How does a small helical protein grip a surface where oily side chains lie among charged ones? It must cover the nonpolar patches closely without stranding a charge away from water. That is the problem posed by this site on a bacterial CoA-binding domain-containing protein.

Target: MLSEETIYSFLNARSLAVFGVSRDPEKYGYKVYKTLKEKWLRVFAINPRADEVDGDPVYPNLHALPETPEAIVTVVPPEVTKQVVTDVLAAGIRKIWMQPGSEHEEAVRQAQESGATVVHGGPCIMVVAKTHLR

Starting minibinder, 69 residues: MTERERILAEIDEKRAFLRENGVLTDAIQELIDDAKGMRPGDNAQEDLRIVRATLRYYAALAERRRRAA

Folding the sequences together gives this model.
Amino acid sequence: MLSEETIYSFLNARSLAVFGVSRDPEKYGYKVYKTLKEKWLRVFAINPRADEVDGDPVYPNLHALPETPEAIVTVVPPEVTKQVVTDVLAAGIRKIWMQPGSEHEEAVRQAQESGATVVHGGPCIMVVAKTHLR
Amino acid sequence: MTERERILAEIDEKRAFLRENGVLTDAIQELIDDAKGMRPGDNAQEDLRIVRATLRYYAALAERRRRAA
């Protein structure tokens, strides 16, 4: 079971990138992105298959972002999460949130071995953000 | 029972458990309501599975707190 310290450490990040943002309002990645935009000043959307969401830019990958985010959130299938985590760690990012349905056991181990703060195992960032951030 | 019906039944069970234990927050209720309000289809079913996973986590957390008390 994840500690509250792990969750709060992530919530203190000043900027986030969300992997798997969808322009379809009925998809989970859209809902996550919109919720986070309400709570953080700097939220970047990443999806190789989309150019924008609600008039906001969507970037094809981490390298295309205008700056390195302090933390990232995955809303992608587990097999994609593994590659995302490899890329994220290589960029020096050490705060990682894997949404329910996006977790990968090997990716969790890889990130933790690199000293990253990893939220996984069921917490939904939309619930946590609405509960702990106003 | 369909997979959708099984998922909804578990969501309702977990919601009741969270309510009984005083930890059913407005944010959790909103998550449930959003997923239930979607038109039936693959996206709606995937969202319901995600809600179920989330509720399993909070239910397990509530049980751990009870045992530690």

All structures are modelled, and changes in binding are judged by a computed score rather than by experiment. Each mutant alters one binder residue and is compared with the reference, the best design so far.

## M38Q

Q: What does M38Q do in the binder's loop?

A: Predicted binding is unchanged. Methionine packs against target E26, whereas glutamine hydrogen-bonds to the E26 backbone and to target K31. The polar contacts seem an even trade for the packing, and M38 stays.

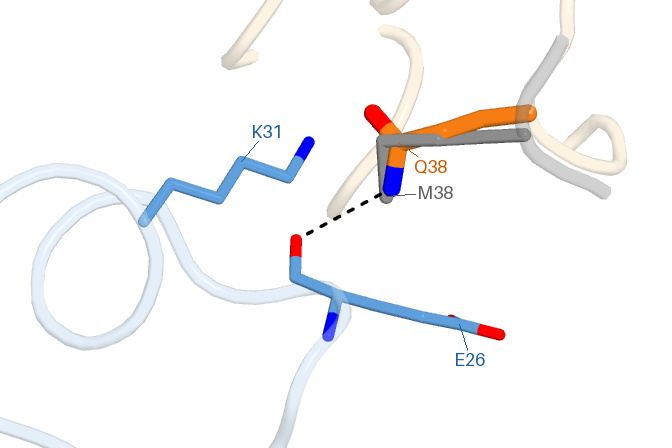
M38Q beside target E26 and K31, with the old side chain gray, the new one orange and target residues blue, as in all close-ups. In every panel, a dashed line is a polar contact in that particular model; a bond that most other predictions lack is treated as absent in the text.

## N43E

Q: Does N43E, early in helix 3, make a difference?

A: Predicted affinity holds level. Both side chains rest against target K27, and glutamate forms no salt bridge despite its opposite charge. N43 is kept.

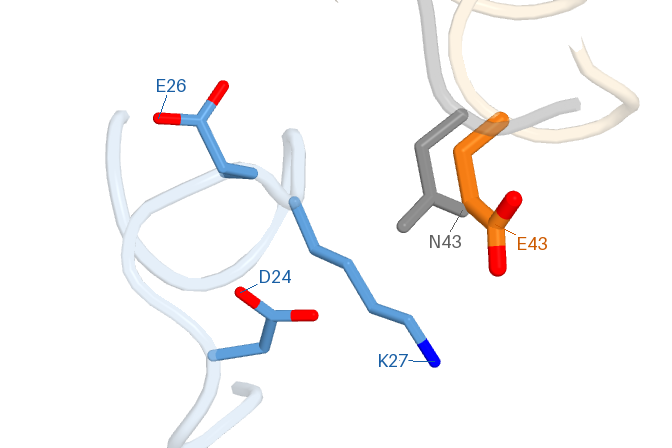
N43E with target D24, E26 and K27.

## A27L

Q: How does A27L, in helix 2, fare?

A: It is far inferior by the score. Alanine fits against target V127 and K130, but with leucine the model finds no reliable binding arrangement. The helix probably lies too close to the target for a larger side chain, so A27 remains.

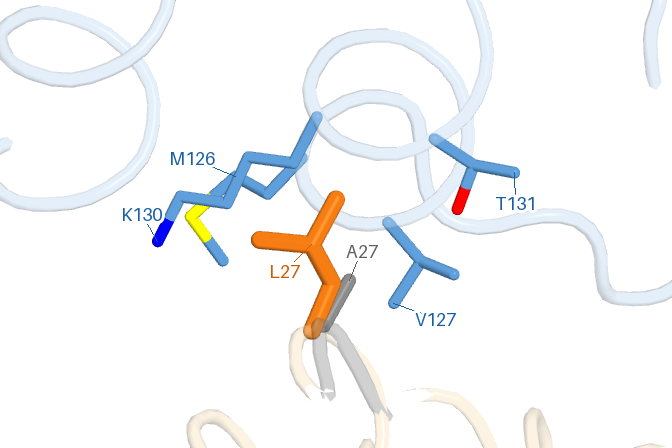
A27L overlaid on the earlier design's pose, with target M126, V127, K130 and T131.

## Y57K

Q: What follows from Y57K in helix 3?

A: Predicted binding is sharply reduced. The tyrosine lies against target M1, G122 and P123, and the lysine mutant cannot be placed with confidence. A flexible, charged chain is presumably a poor substitute for a flat ring on this nonpolar patch. The change is dropped.

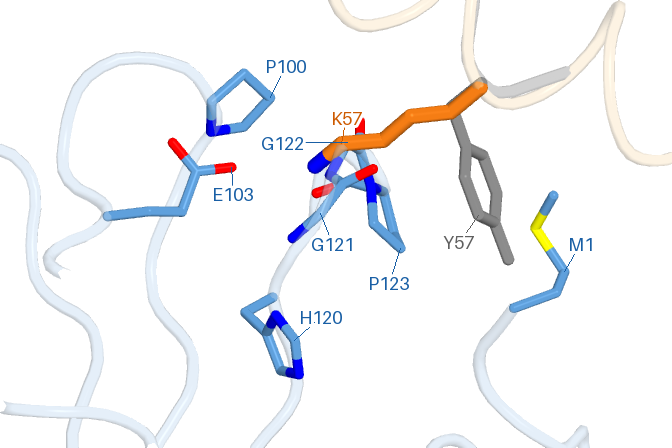
Y57K overlaid on the earlier design's pose, near target M1, P100, G122 and P123.

## Y57Q

Q: And Y57Q, which puts a neutral amide there?

A: Predicted affinity is again much lower, and the binding mode is uncertain. Since glutamine carries no charge, the likelier shared cause is loss of the ring's broad contact with target M1, G122 and P123. Y57 stays.

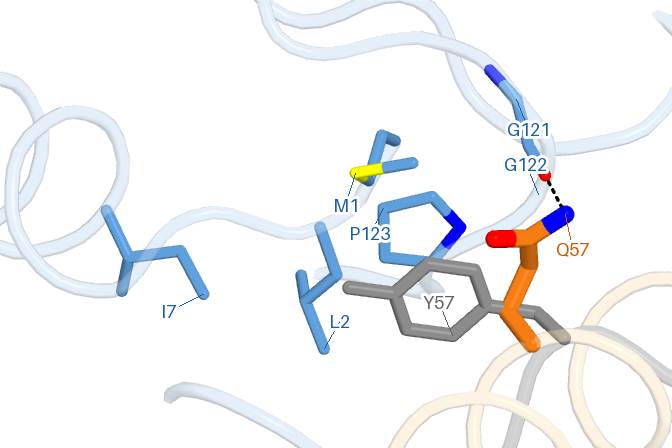
Y57Q with target M1, L2, I7 and G121 to P123.

## L61V

Q: What about L61V, farther along helix 3?

A: The score hardly moves. Leucine and the shorter valine both only graze target M1, so there seems little packing to lose. L61 is retained.

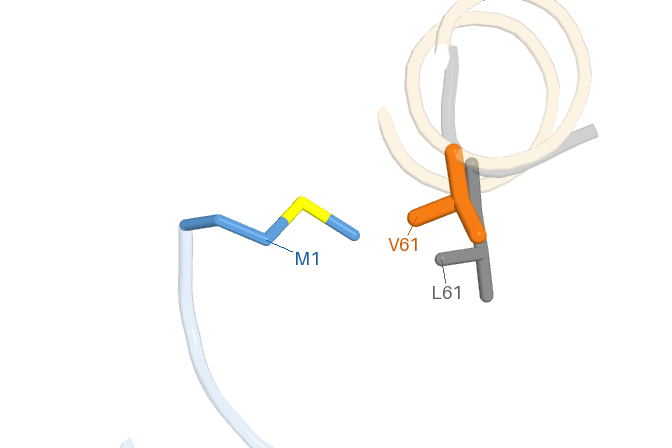
L61V next to target M1.

## R65E

Q: How does the charge reversal R65E, near the binder's C-terminus, turn out?

A: Predicted binding is essentially the same. A salt bridge to target E4 gives way to two neighboring negative charges. Water may screen this peripheral pair, muting attraction and repulsion alike. R65 stays.

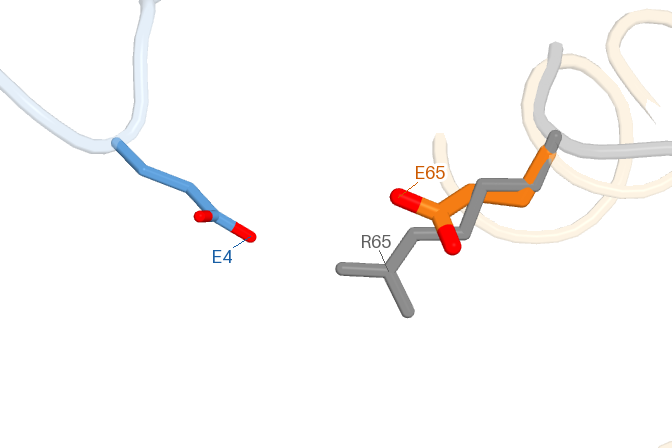
R65E next to target E4.

## D47G

Q: What happens when D47G removes a side chain from helix 3?

A: The mutant is far superior by the score and becomes the reference. Aspartate forms a salt bridge with target K31, while glycine merely brushes target Y28. Elsewhere, binder M38 and E46 now pack against Y28 and binder I50 reaches target C124, though binder I28 loses its packing on target V127.

Removing the aspartate probably lets the binder settle around Y28 and avoids the cost of stripping water from a carboxylate. Those gains appear to outweigh both the salt bridge and glycine's low helix propensity.

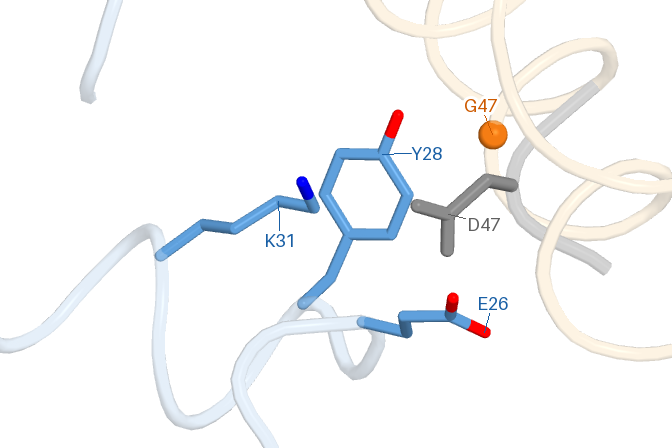
D47G with target E26, Y28 and K31.

## I50M

Q: What does I50M do in the middle of helix 3?

A: It leaves predicted affinity about where it was. Methionine keeps isoleucine's contacts with target Y28 and P100 but exchanges C124 for M126. Binder T54 shifts its hydrogen bond from the backbone of target C124 to that of G122, while binder E46 and A53 lose packing. A flexible nonpolar chain apparently fits with some rearrangement. I50 is kept.

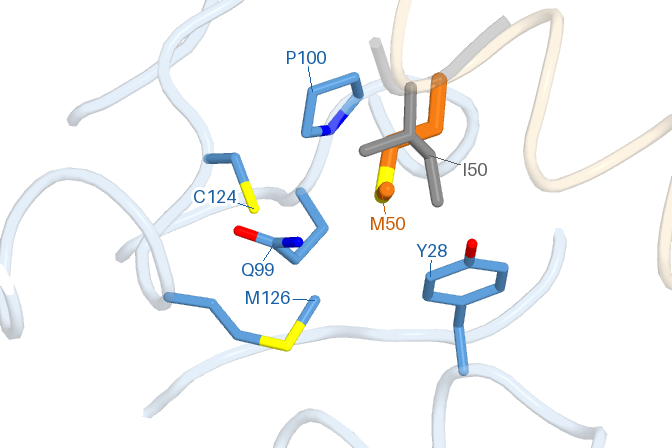
I50M among target Y28, Q99, P100, C124 and M126.

## N43D

Q: Does N43D, a shorter acid than the glutamate tried earlier, matter?

A: Predicted binding shows no real change. Asparagine now lies against target E26; aspartate instead packs and forms a salt bridge with target K27, while binder E46 loses its hold on target Y28. With neither acid moving the score, the position looks permissive. N43 remains.

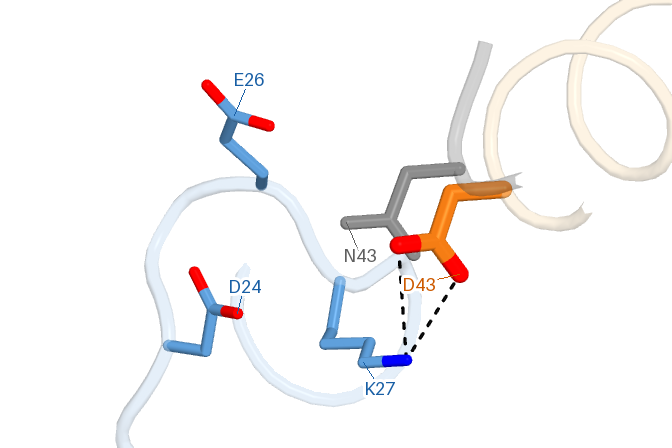
N43D with target D24, E26 and K27.

## I50W

Q: What comes of I50W, with its large double ring?

A: Predicted affinity is much lower. Tryptophan still meets target Y28 and P100, and reaches V75 in place of C124. Binder M38 and E46 both come off Y28, and binder T54 loses its hydrogen bond to the target backbone with no replacement. Since methionine is tolerated, the rigid bulk probably pushes neighboring contacts apart. I50 stays.

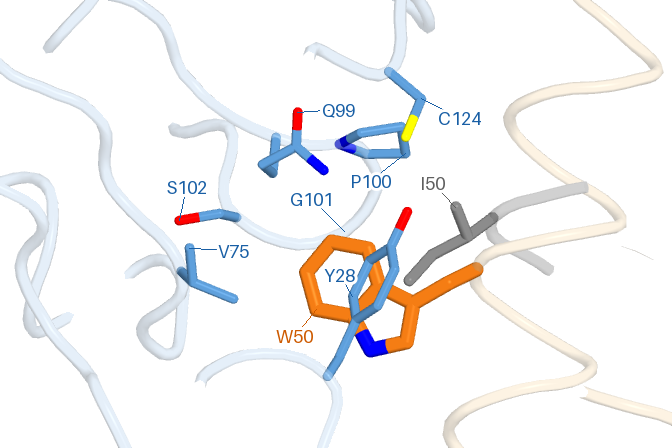
I50W among target Y28, V75, P100 and C124.

## A53T

Q: How does A53T, one helical turn on, compare?

A: It is inferior by the score. Threonine packs on target P100 just as alanine does, but binder L31 loses target C124, and binder M38 and E46 lose target Y28. The branched, polar side chain may nudge the binder off its seat. A53 is retained.

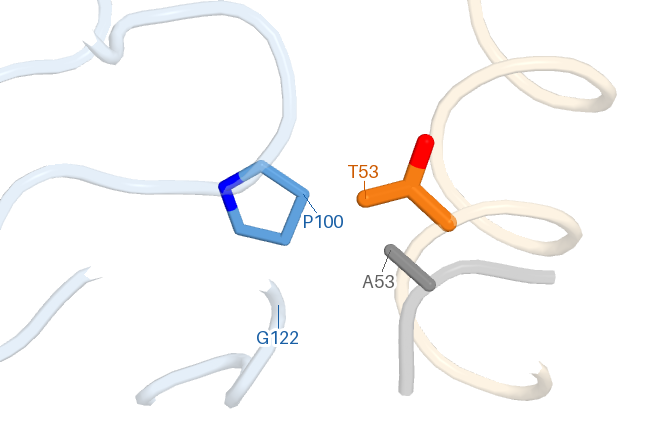
A53T with target P100 and G122.

## R64K

Q: What is the effect of R64K, late in helix 3?

A: Predicted binding is unaffected. Arginine leans on target M1, whereas lysine makes no lasting contact, which suggests this outlying interaction contributes little. R64 stays.

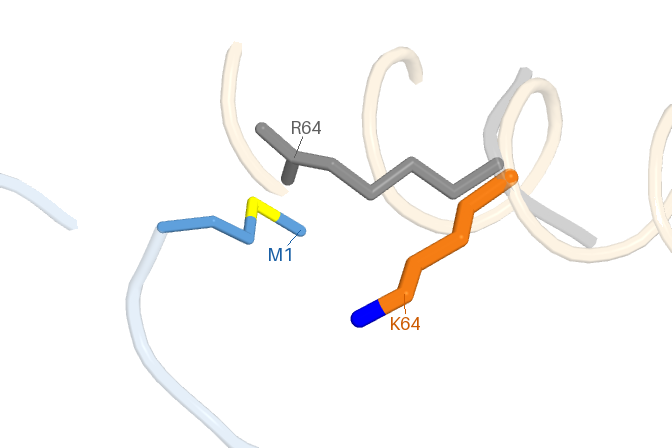
R64K near target M1.

## I28V

Q: And trimming a carbon from helix 2 with I28V?

A: The two designs score about alike. In the reference, isoleucine has only a glancing contact with target V127, and valine does the same. I28 is kept.

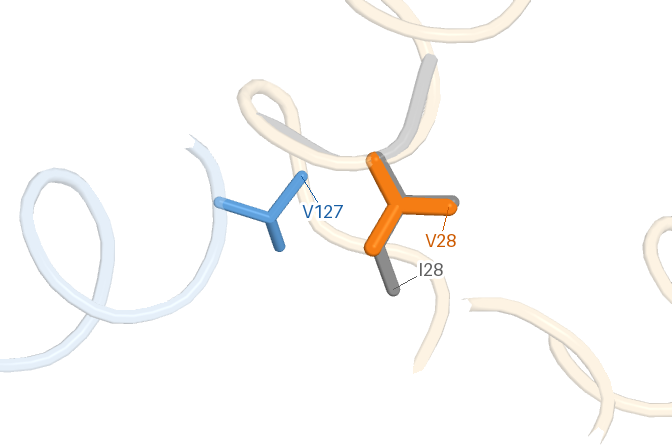
I28V near target V127.

## R49N

Q: What does R49N, which removes a positive charge from helix 3, bring?

A: Predicted binding is improved, and this mutant, which also carries D47G, becomes the reference. Neither arginine nor asparagine touches the target consistently, so the contacts do not explain the gain. An indirect effect on the helix or on overall charge is possible.

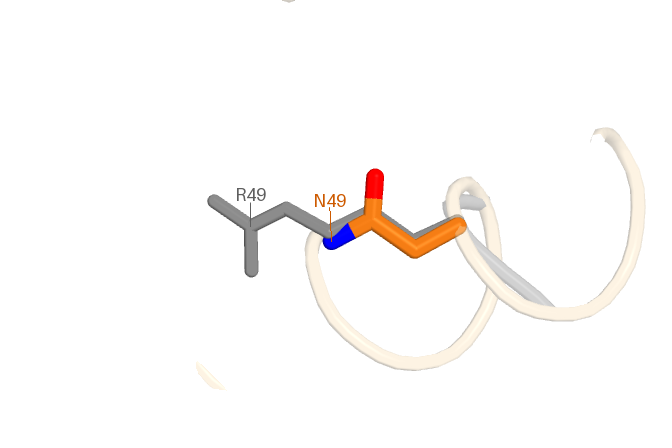
R49N, with no target residue close enough to draw.

## R39E

Q: How does reversing a charge in the loop with R39E play out?

A: Predicted affinity is unchanged. The starting design has a salt bridge from R39 to target E26, but in the current reference that link is already gone, and glutamate finds no stable partner either. R39 remains.

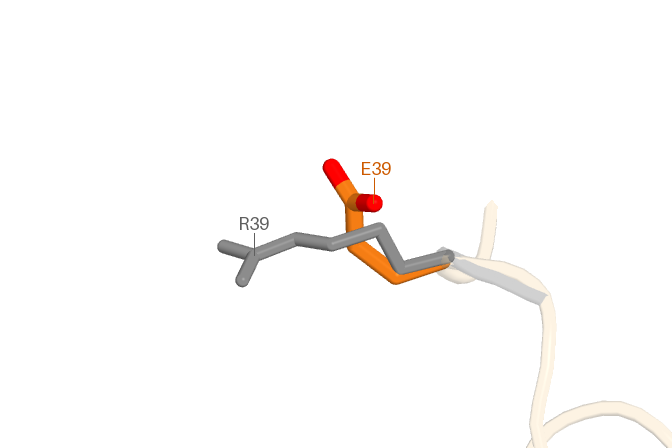
R39E, with no target residue near enough to show.

## What the target wants

The best design carries D47G and R49N. It is far superior to the start by the score, and its interface is modelled with confidence.

Final design: MTERERILAEIDEKRAFLRENGVLTDAIQELIDDAKGMRPGDNAQEGLNIVRATLRYYAALAERRRRAA

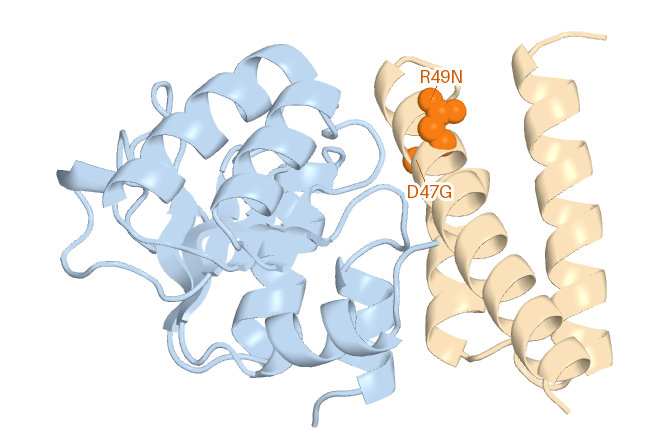
The final complex, with the target pale blue, the binder pale orange and the changed positions as orange spheres.

The predictions favor close, largely nonpolar packing along binder helix 3, supported by helix 2. Position 57 wants a broad ring such as tyrosine, which in the final model covers target M1, L2, I7, G122 and P123. Position 50 wants a medium-sized hydrophobic chain, isoleucine or methionine, against target Y28 and P100. Binder L31, T54 and Y58 pack around target V127, with T54 also hydrogen-bonding to the target C124 backbone, though these three are untested.

Small residues are favored where the proteins come close: alanine at binder 27 against target V127 and K130, alanine at 53 against target P100, and glycine at 47, which seems to let binder M38 and E46 reach target Y28. Asparagine is preferred to arginine at 49, for reasons that remain unclear.

The predictions argue against extra bulk at 27 and 53, tryptophan at 50, lysine or glutamine at 57, and aspartate at 47. Binder positions 28, 38, 39, 43, 61, 64 and 65 tolerate the changes tried. Gaining a salt bridge at 43 or losing one at 65 makes little difference, so a snug fit appears to matter more to predicted binding than pairing charges at the rim.